# Mutating a nanobody against PaaZ

Target, the bifunctional protein PaaZ from Rosistilla: MNETLYLEDLHKGDHWVSPSRTITRDQVIGFADLTGDHDPLHVDEDFARKSAFRKPIAHGLLGLSIMAGLSSNHPQVHTIAFTDLEDWQFKHPIFFGDTVHVETEIIAIQPHGRRAGKVTWFRQLINQSGLVVQQGSLVTIVAAKTATKVRRKATEAHESV

Starting nanobody, numbered sequentially along its chain: EVQLVESGGGLVQAGGSLRLSCVASGIDIKDLTMAWYRQPPGNERDWVATIIGEETDYADSVKGRFTVSRDNAKNTLYLQMNSLEPEDTATYYCWDYLKDIWGQGTLVTVSS

Co-folded model of the target and the binder:
Amino acid sequence: MNETLYLEDLHKGDHWVSPSRTITRDQVIGFADLTGDHDPLHVDEDFARKSAFRKPIAHGLLGLSIMAGLSSNHPQVHTIAFTDLEDWQFKHPIFFGDTVHVETEIIAIQPHGRRAGKVTWFRQLINQSGLVVQQGSLVTIVAAKTATKVRRKATEAHESV
Amino acid sequence: EVQLVESGGGLVQAGGSLRLSCVASGIDIKDLTMAWYRQPPGNERDWVATIIGEETDYADSVKGRFTVSRDNAKNTLYLQMNSLEPEDTATYYCWDYLKDIWGQGTLVTVSS
């Protein structure tokens, strides 16, 4: 079942596991160039060797960005908007060569008008050792399958299913 | 409020042992990334050991002599220091990665 899910297909407690992705030096350097964050802890091996980590670490926000990417199709959802990031924690460093994946659980679903719902997704970014390196909640507005006609004549209404 | 409080320092003869404690409040240390640092008199603060989850790493100068561990029930990080040398004389600090918080330090003096 590779269909994109609507609100009605989602239930509190539903769970998904993303594919894995390896975090590489080139990705970290590319993120530094893209964002302008060239803090030596991320890009300078000699500087990082003197730190508590002994080697460069990925940007926390790169980890969050990879989480969003890995989870975007697990599940694939008719998302109208990403509205909130709540209580996101950067619990542990991510090193070059670490392999991460995302585990997702729906922890709340609330009405949002007649044609959508507000879904709260609890997500954990987990490394190759099973350590949760980042976690928190994302809030999205998800489309309902059934569209309610608004400001149209009833005889011209097209019922969506 | 998050606080880290080190204790267990004191005067010890070379070859002796001490165990330092870092008691955390306002934060649960389970699985956190934490570290020990030390500042020798008149010198810069040096990294000693890091714990990430259950994995540990140590500065070459203390490897094999020092062991970091944690007791989740007591919310306490430990540094067991064995075979102490006069060069280990320093104020020892614990550090929490998530909140970037340091303790006030505990002084260790190793006499020859």

All structures here come from modelling, and their effects on binding are predicted rather than measured.

## Step 1

Problem: Imagine three binder mutations: D to E at position 31 and L to S at position 32 in CDR1, and Y to V at position 97 in CDR3. D31's backbone hydrogen-bonds to target H92, L32 grazes target K91 and H92, and Y97 rests against target F53, K91, H92 and P93. How would affinity compare?

Solution: Predicted affinity is higher, and this becomes the parent sequence. E31 forms a salt bridge with target K91, S32 remains peripheral, and V97 meets target A52 and F53. Binder L98 gains contact with target F53 and H92, perhaps using vacated space. No single mutation can take the credit.

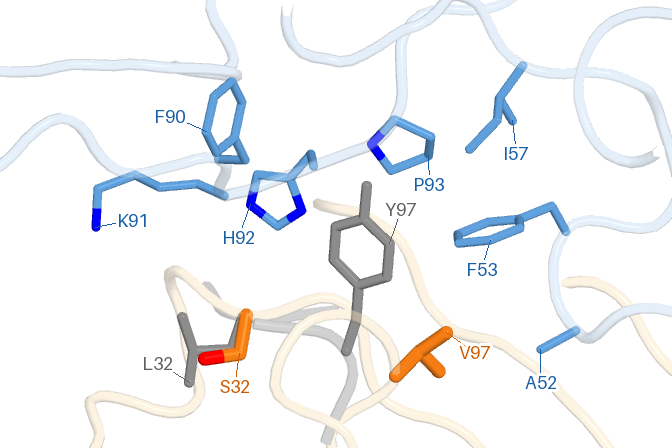
Y to V at position 97 and L to S at position 32 near target A52, F53, K91 and H92, with old side chains gray, new ones orange and target residues blue. Only one of the repeated predictions is pictured each time, with dashes for its possible hydrogen bonds; the text goes by what most predictions agree on, which may be fewer bonds.

## Step 2

Problem: Binder L98, in CDR3, lies against target F53, K91 and H92. Would L to W at position 98 strengthen the grip?

Solution: No, predicted binding stays roughly level, so the parent sequence stands. Tryptophan additionally reaches target I57 and P93 and hydrogen-bonds to the backbone of F90 and K91. Accommodating its bulk may offset these gains.

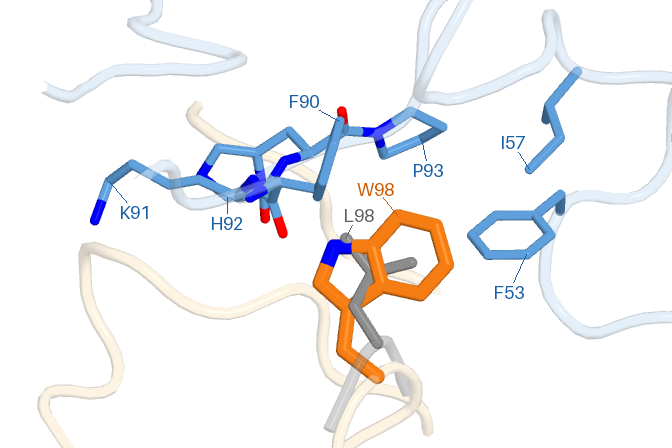
L to W at position 98, with target F53, I57 and F90 through P93.

## Step 3

Problem: Binder S32 only brushes target K91 and H92. Would S to A at position 32 be a gain or a loss?

Solution: A predicted loss. Alanine still grazes target H92, but binder E31 loses its salt bridge, T33 its hydrogen bond to H92, and L98 its contact with K91. The serine hydroxyl may help position CDR1.

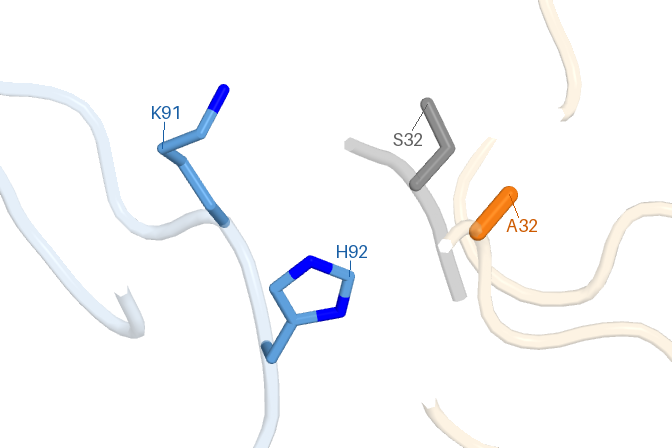
S to A at position 32, with target K91 and H92.

## Step 4

Problem: A variant combines E to Q at position 31 with two CDR2 mutations, I to K at position 52 and G to L at position 53. Binder E31 pairs with target K91, I52 sits against target H92, P93 and F95, and G53 skims target H92 and L131. Does it at least match the parent sequence?

Solution: No, it is predicted to fall far short, with no reliable binding arrangement. Putting a charge against a largely nonpolar patch could be costly, but the three effects cannot be separated.

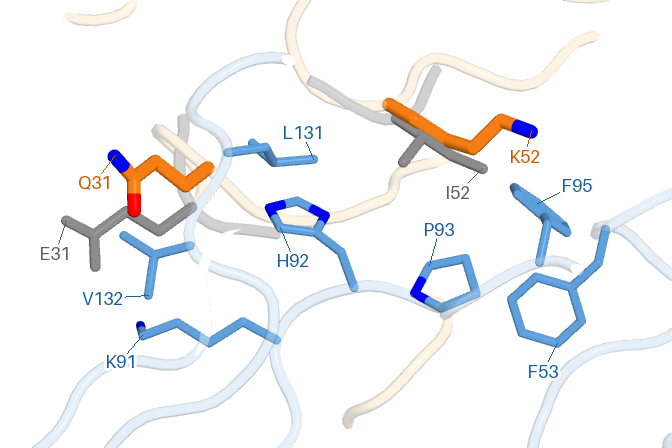
I to K at position 52 and E to Q at position 31, overlaid on the parent's pose near target K91, H92, P93 and F95.

## Step 5

Problem: Binder T33 hydrogen-bonds to target H92 and touches P93, D57 in CDR2 grazes target R54, and V97 contacts target A52 and F53. Do T to Y at position 33, D to N at position 57 and V to A at position 97 make a weaker or stronger partner?

Solution: Much weaker, the prediction suggests, and no dependable pose emerges. Added bulk at 33, lost charge at 57 or reduced packing at 97 could each contribute.

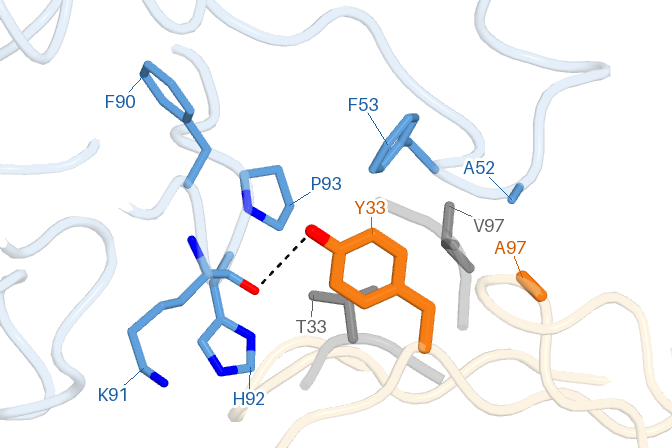
T to Y at position 33 and V to A at position 97, near target A52, F53, H92 and P93.

## Step 6

Problem: Binder E31 makes the salt bridge to target K91. Would the nanobody bind better or worse after E to L at position 31?

Solution: Far worse, by prediction, with its placement left uncertain. Leucine offers no polar group to the target's lysine and histidine, which may explain the poor fit.

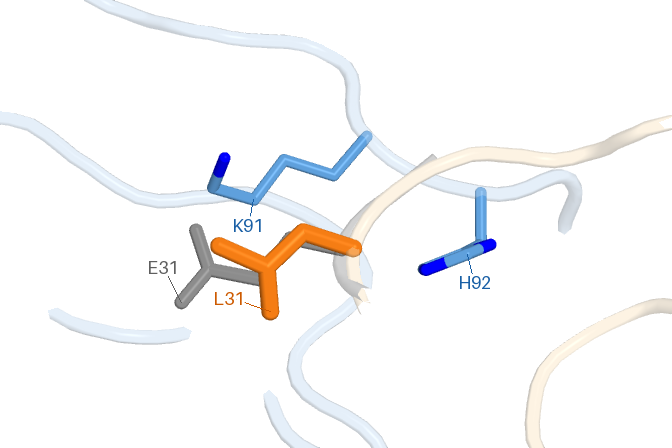
E to L at position 31, with target K91 and H92.

## Step 7

Problem: Imagine changing only L to R at position 98, where the binder's leucine meets target F53, K91 and H92. How would affinity compare?

Solution: Predicted affinity is lower. Arginine touches target K91 and hydrogen-bonds to its backbone, but gives up F53 and H92. A positive charge beside lysine is probably a poor exchange for nonpolar packing.

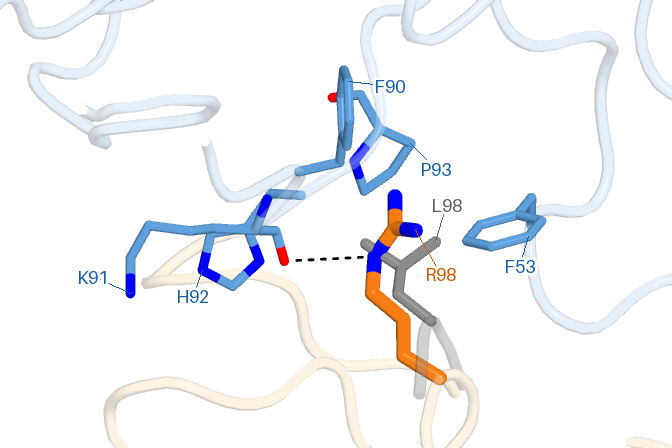
L to R at position 98, with target F53 and F90 through P93.

## Step 8

Problem: In CDR2, binder T50 hydrogen-bonds to the backbone of target A52, I52 contacts target H92, P93 and F95, and D57 brushes target R54. Would T to V at position 50, I to L at position 52 and D to Q at position 57 strengthen the grip?

Solution: No, the predicted grip is much weaker, and no convincing complex forms. Valine lacks threonine's hydrogen-bonding hydroxyl, though either other mutation could also be responsible.

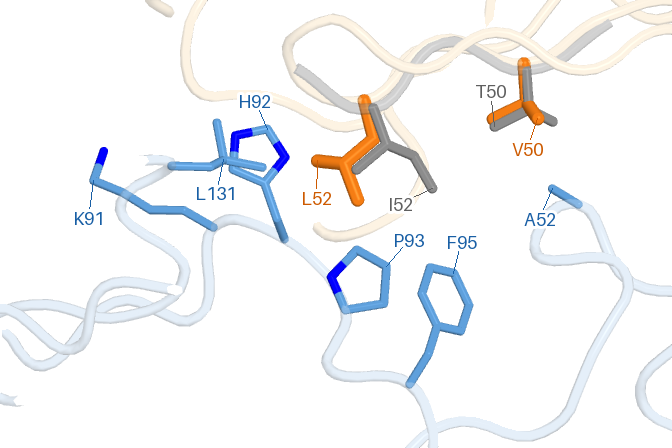
I to L at position 52 and T to V at position 50, overlaid on the parent's pose near target A52, H92, P93 and F95.

## Step 9

Problem: Binder I52 rests on target H92, P93 and F95. Would I to L at position 52 alone be a gain or a loss?

Solution: A large predicted loss, again without a trustworthy pose. These residues are isomers, so the patch seems to need isoleucine's shape, branched next to the backbone. This mutation could suffice to explain step 8.

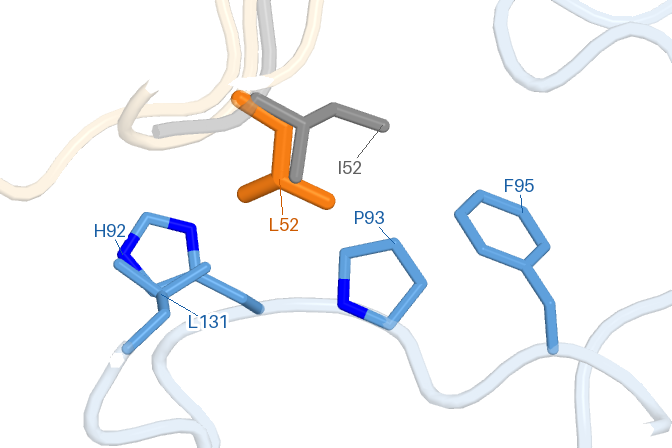
I to L at position 52, with target H92, P93, F95 and L131.

## Step 10

Problem: Binder V97 nestles against target A52 and F53. Does V to L at position 97 at least match the parent sequence?

Solution: No, it falls far short in the prediction and finds no reliable pose. The starting design accommodates tyrosine here, so shape seems a likelier cause than size alone.

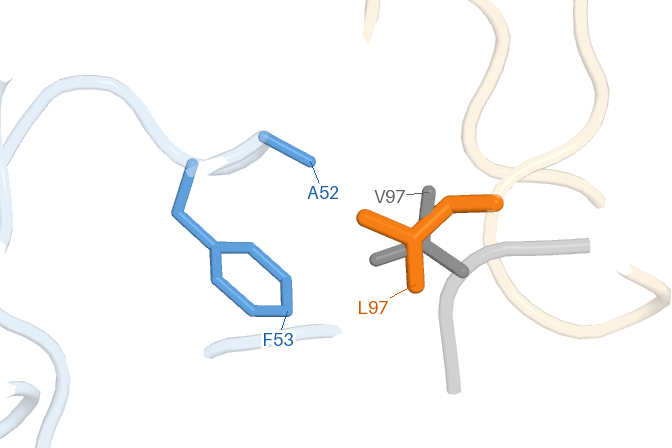
V to L at position 97, with target A52 and F53.

## Step 11

Problem: Binder T33 engages target H92 and P93, G53 skims target H92 and L131, and L98 contacts target F53, K91 and H92. Do T to M at position 33, G to V at position 53 and L to F at position 98 make a weaker or stronger partner?

Solution: A much weaker predicted partner, whose docking is uncertain. Methionine removes a hydroxyl and all three mutations add bulk, but this step cannot single out a cause.

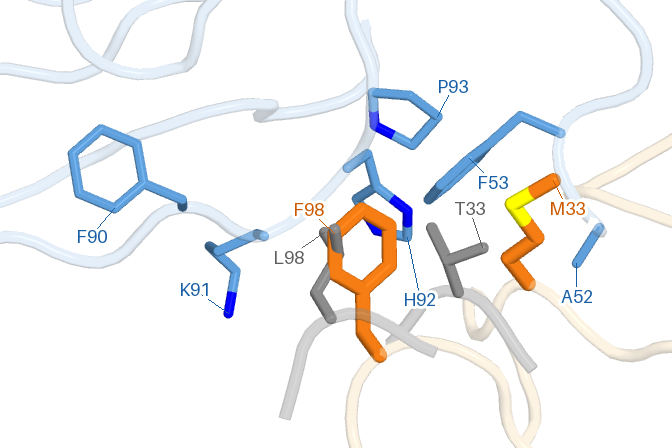
L to F at position 98 and T to M at position 33, near target F53 and F90 through P93.

## Step 12

Problem: Binder E31 pairs its charge with target K91. Would binding be better or worse after E to N at position 31?

Solution: Neither, it is predicted to be similar, and the parent sequence keeps E31. Asparagine merely grazes target K91 and H92. Taken with step 6, this suggests polarity matters more than the salt bridge itself.

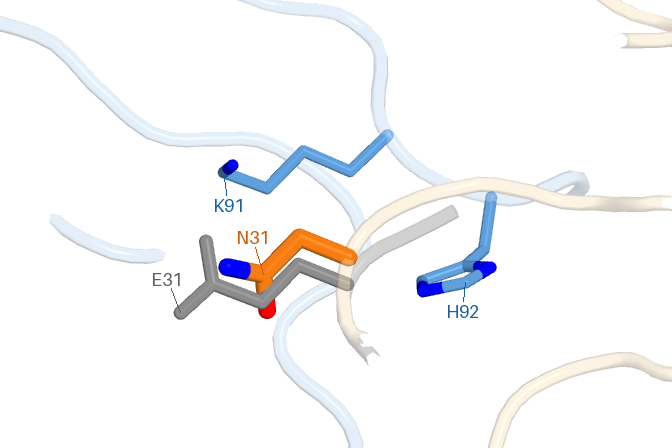
E to N at position 31, with target K91 and H92.

## Step 13

Problem: Imagine S to G at position 32, where the binder's serine lightly touches target K91 and H92. How would affinity compare?

Solution: Computed affinity is lower. Glycine still brushes target H92, but binder T33 loses its hydrogen bond to that histidine, and I52 and L98 stop packing against it. As with alanine, losing the hydroxyl may unsettle CDR1.

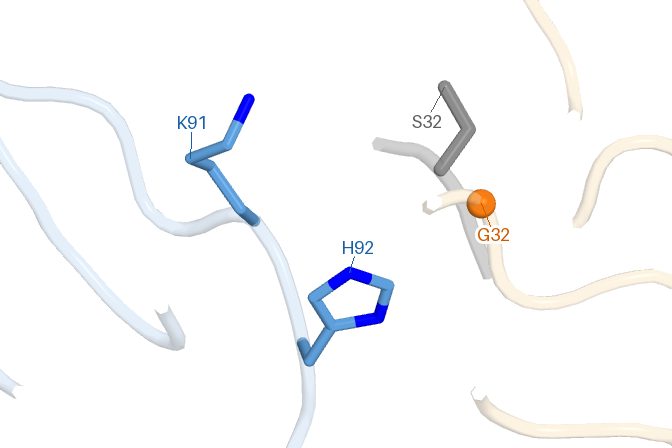
S to G at position 32, with target K91 and H92.

## Step 14

Problem: Binder T50 hydrogen-bonds to the backbone of target A52. Would T to M at position 50 strengthen the grip?

Solution: No, it weakens the predicted grip. Methionine trades that bond for contact with target F53 and R54. Binder E31 gains target L131 but loses its salt bridge, while T33's hydrogen bond and I52's contact with H92 disappear. The longer side chain probably shifts the nanobody.

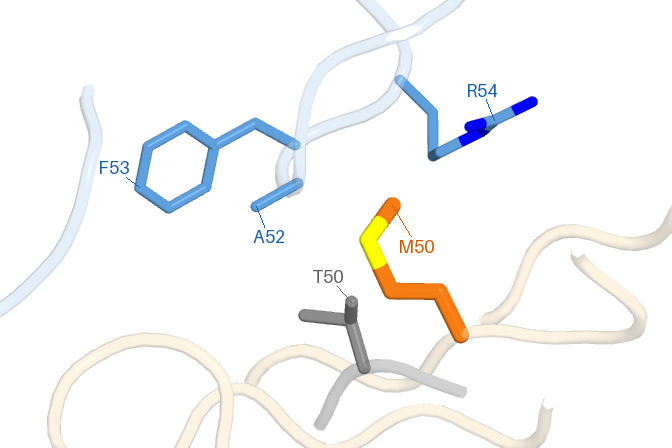
T to M at position 50, with target A52, F53 and R54.

## Step 15

Problem: Binder L98 touches target F53, K91 and H92. Would L to I at position 98 be a gain or a loss?

Solution: A predicted gain, making this the new parent sequence. Isoleucine retains only target F53, so the contacts do not explain the improvement.

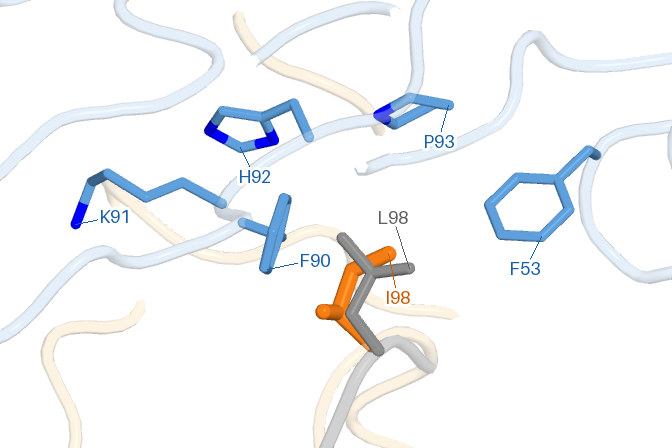
L to I at position 98, with target F53 and F90 through P93.

## Step 16

Problem: Binder T50 still bonds to the backbone of target A52. Does T to L at position 50 at least match the new parent sequence?

Solution: No, it is predicted to fall far short. Leucine touches target F53 without that bond, and binder E31 leaves target K91 for L131. The echo of step 14 suggests that a small hydroxyl-bearing residue holds the interface in register.

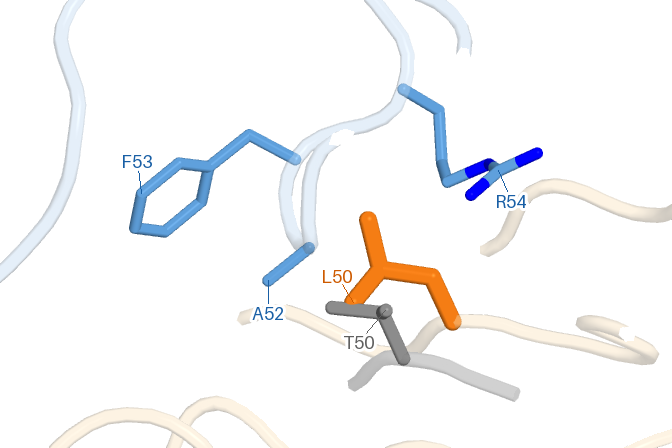
T to L at position 50, with target A52, F53 and R54.

## Step 17

Problem: Binder G53 makes glancing contact with target H92 and L131. Does G to A at position 53 give a weaker or stronger partner?

Solution: Much weaker, according to the prediction, although alanine now presses against target L131. There may be too little room, or CDR2 may need a backbone conformation that favors glycine. The larger replacements in steps 4 and 11 fit either explanation.

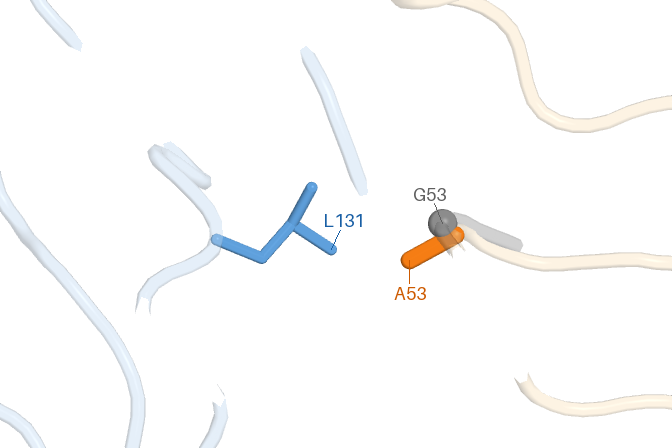
G to A at position 53, with target L131.

## Step 18

Problem: Binder I98 rests on target F53 alone. Would binding be better or worse after I to F at position 98?

Solution: Better, by prediction, and the mutation is kept. The ring spans target F53, F90, K91, H92 and P93. Binder T33 gains a backbone-to-backbone hydrogen bond with K91, while binder W95 and V97 lose contact with target A52. Phenylalanine seems to fill this site more comfortably than tryptophan, and the loss in step 11 probably comes from its companion mutations.

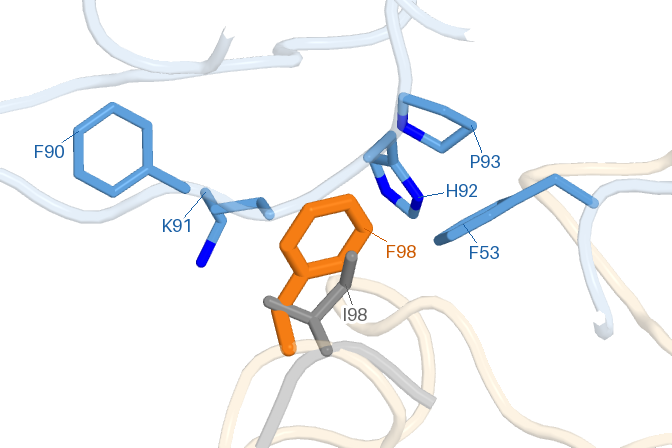
I to F at position 98, with target F53 and F90 through P93.

## What the target wants

The best design retains E31, S32 and V97 from step 1 and F98 from step 18. It is predicted to bind far better than the start, with a confidently modelled interface.

Final sequence: EVQLVESGGGLVQAGGSLRLSCVASGIDIKESTMAWYRQPPGNERDWVATIIGEETDYADSVKGRFTVSRDNAKNTLYLQMNSLEPEDTATYYCWDVFKDIWGQGTLVTVSS

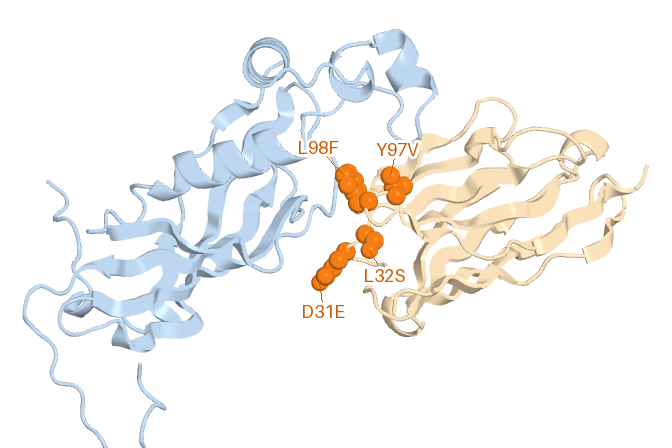
The final complex, with the target pale blue, the binder pale orange and side chains that differ from the start as orange spheres.

The predictions favor nonpolar packing on the target's loops, framed by hydrogen bonds. On the binder, F98 covers target F53 and F90 through P93, V97 also meets F53, I52 fits against H92, P93 and F95, and framework W47 rests on A52 and R54.

The favored polar anchors are binder T50, bonded to the backbone of target A52, and T33, bonded to target H92 and the backbone of K91, though T33 is never mutated alone. Binder position 31 prefers a polar residue such as E or N near target K91. Binder S32 and G53 appear worth preserving despite their faint contacts.

The predictions argue against leucine at binder positions 31, 52 and 97, larger nonpolar residues at 50, alanine or glycine at 32, arginine at 98, and even a methyl group at 53.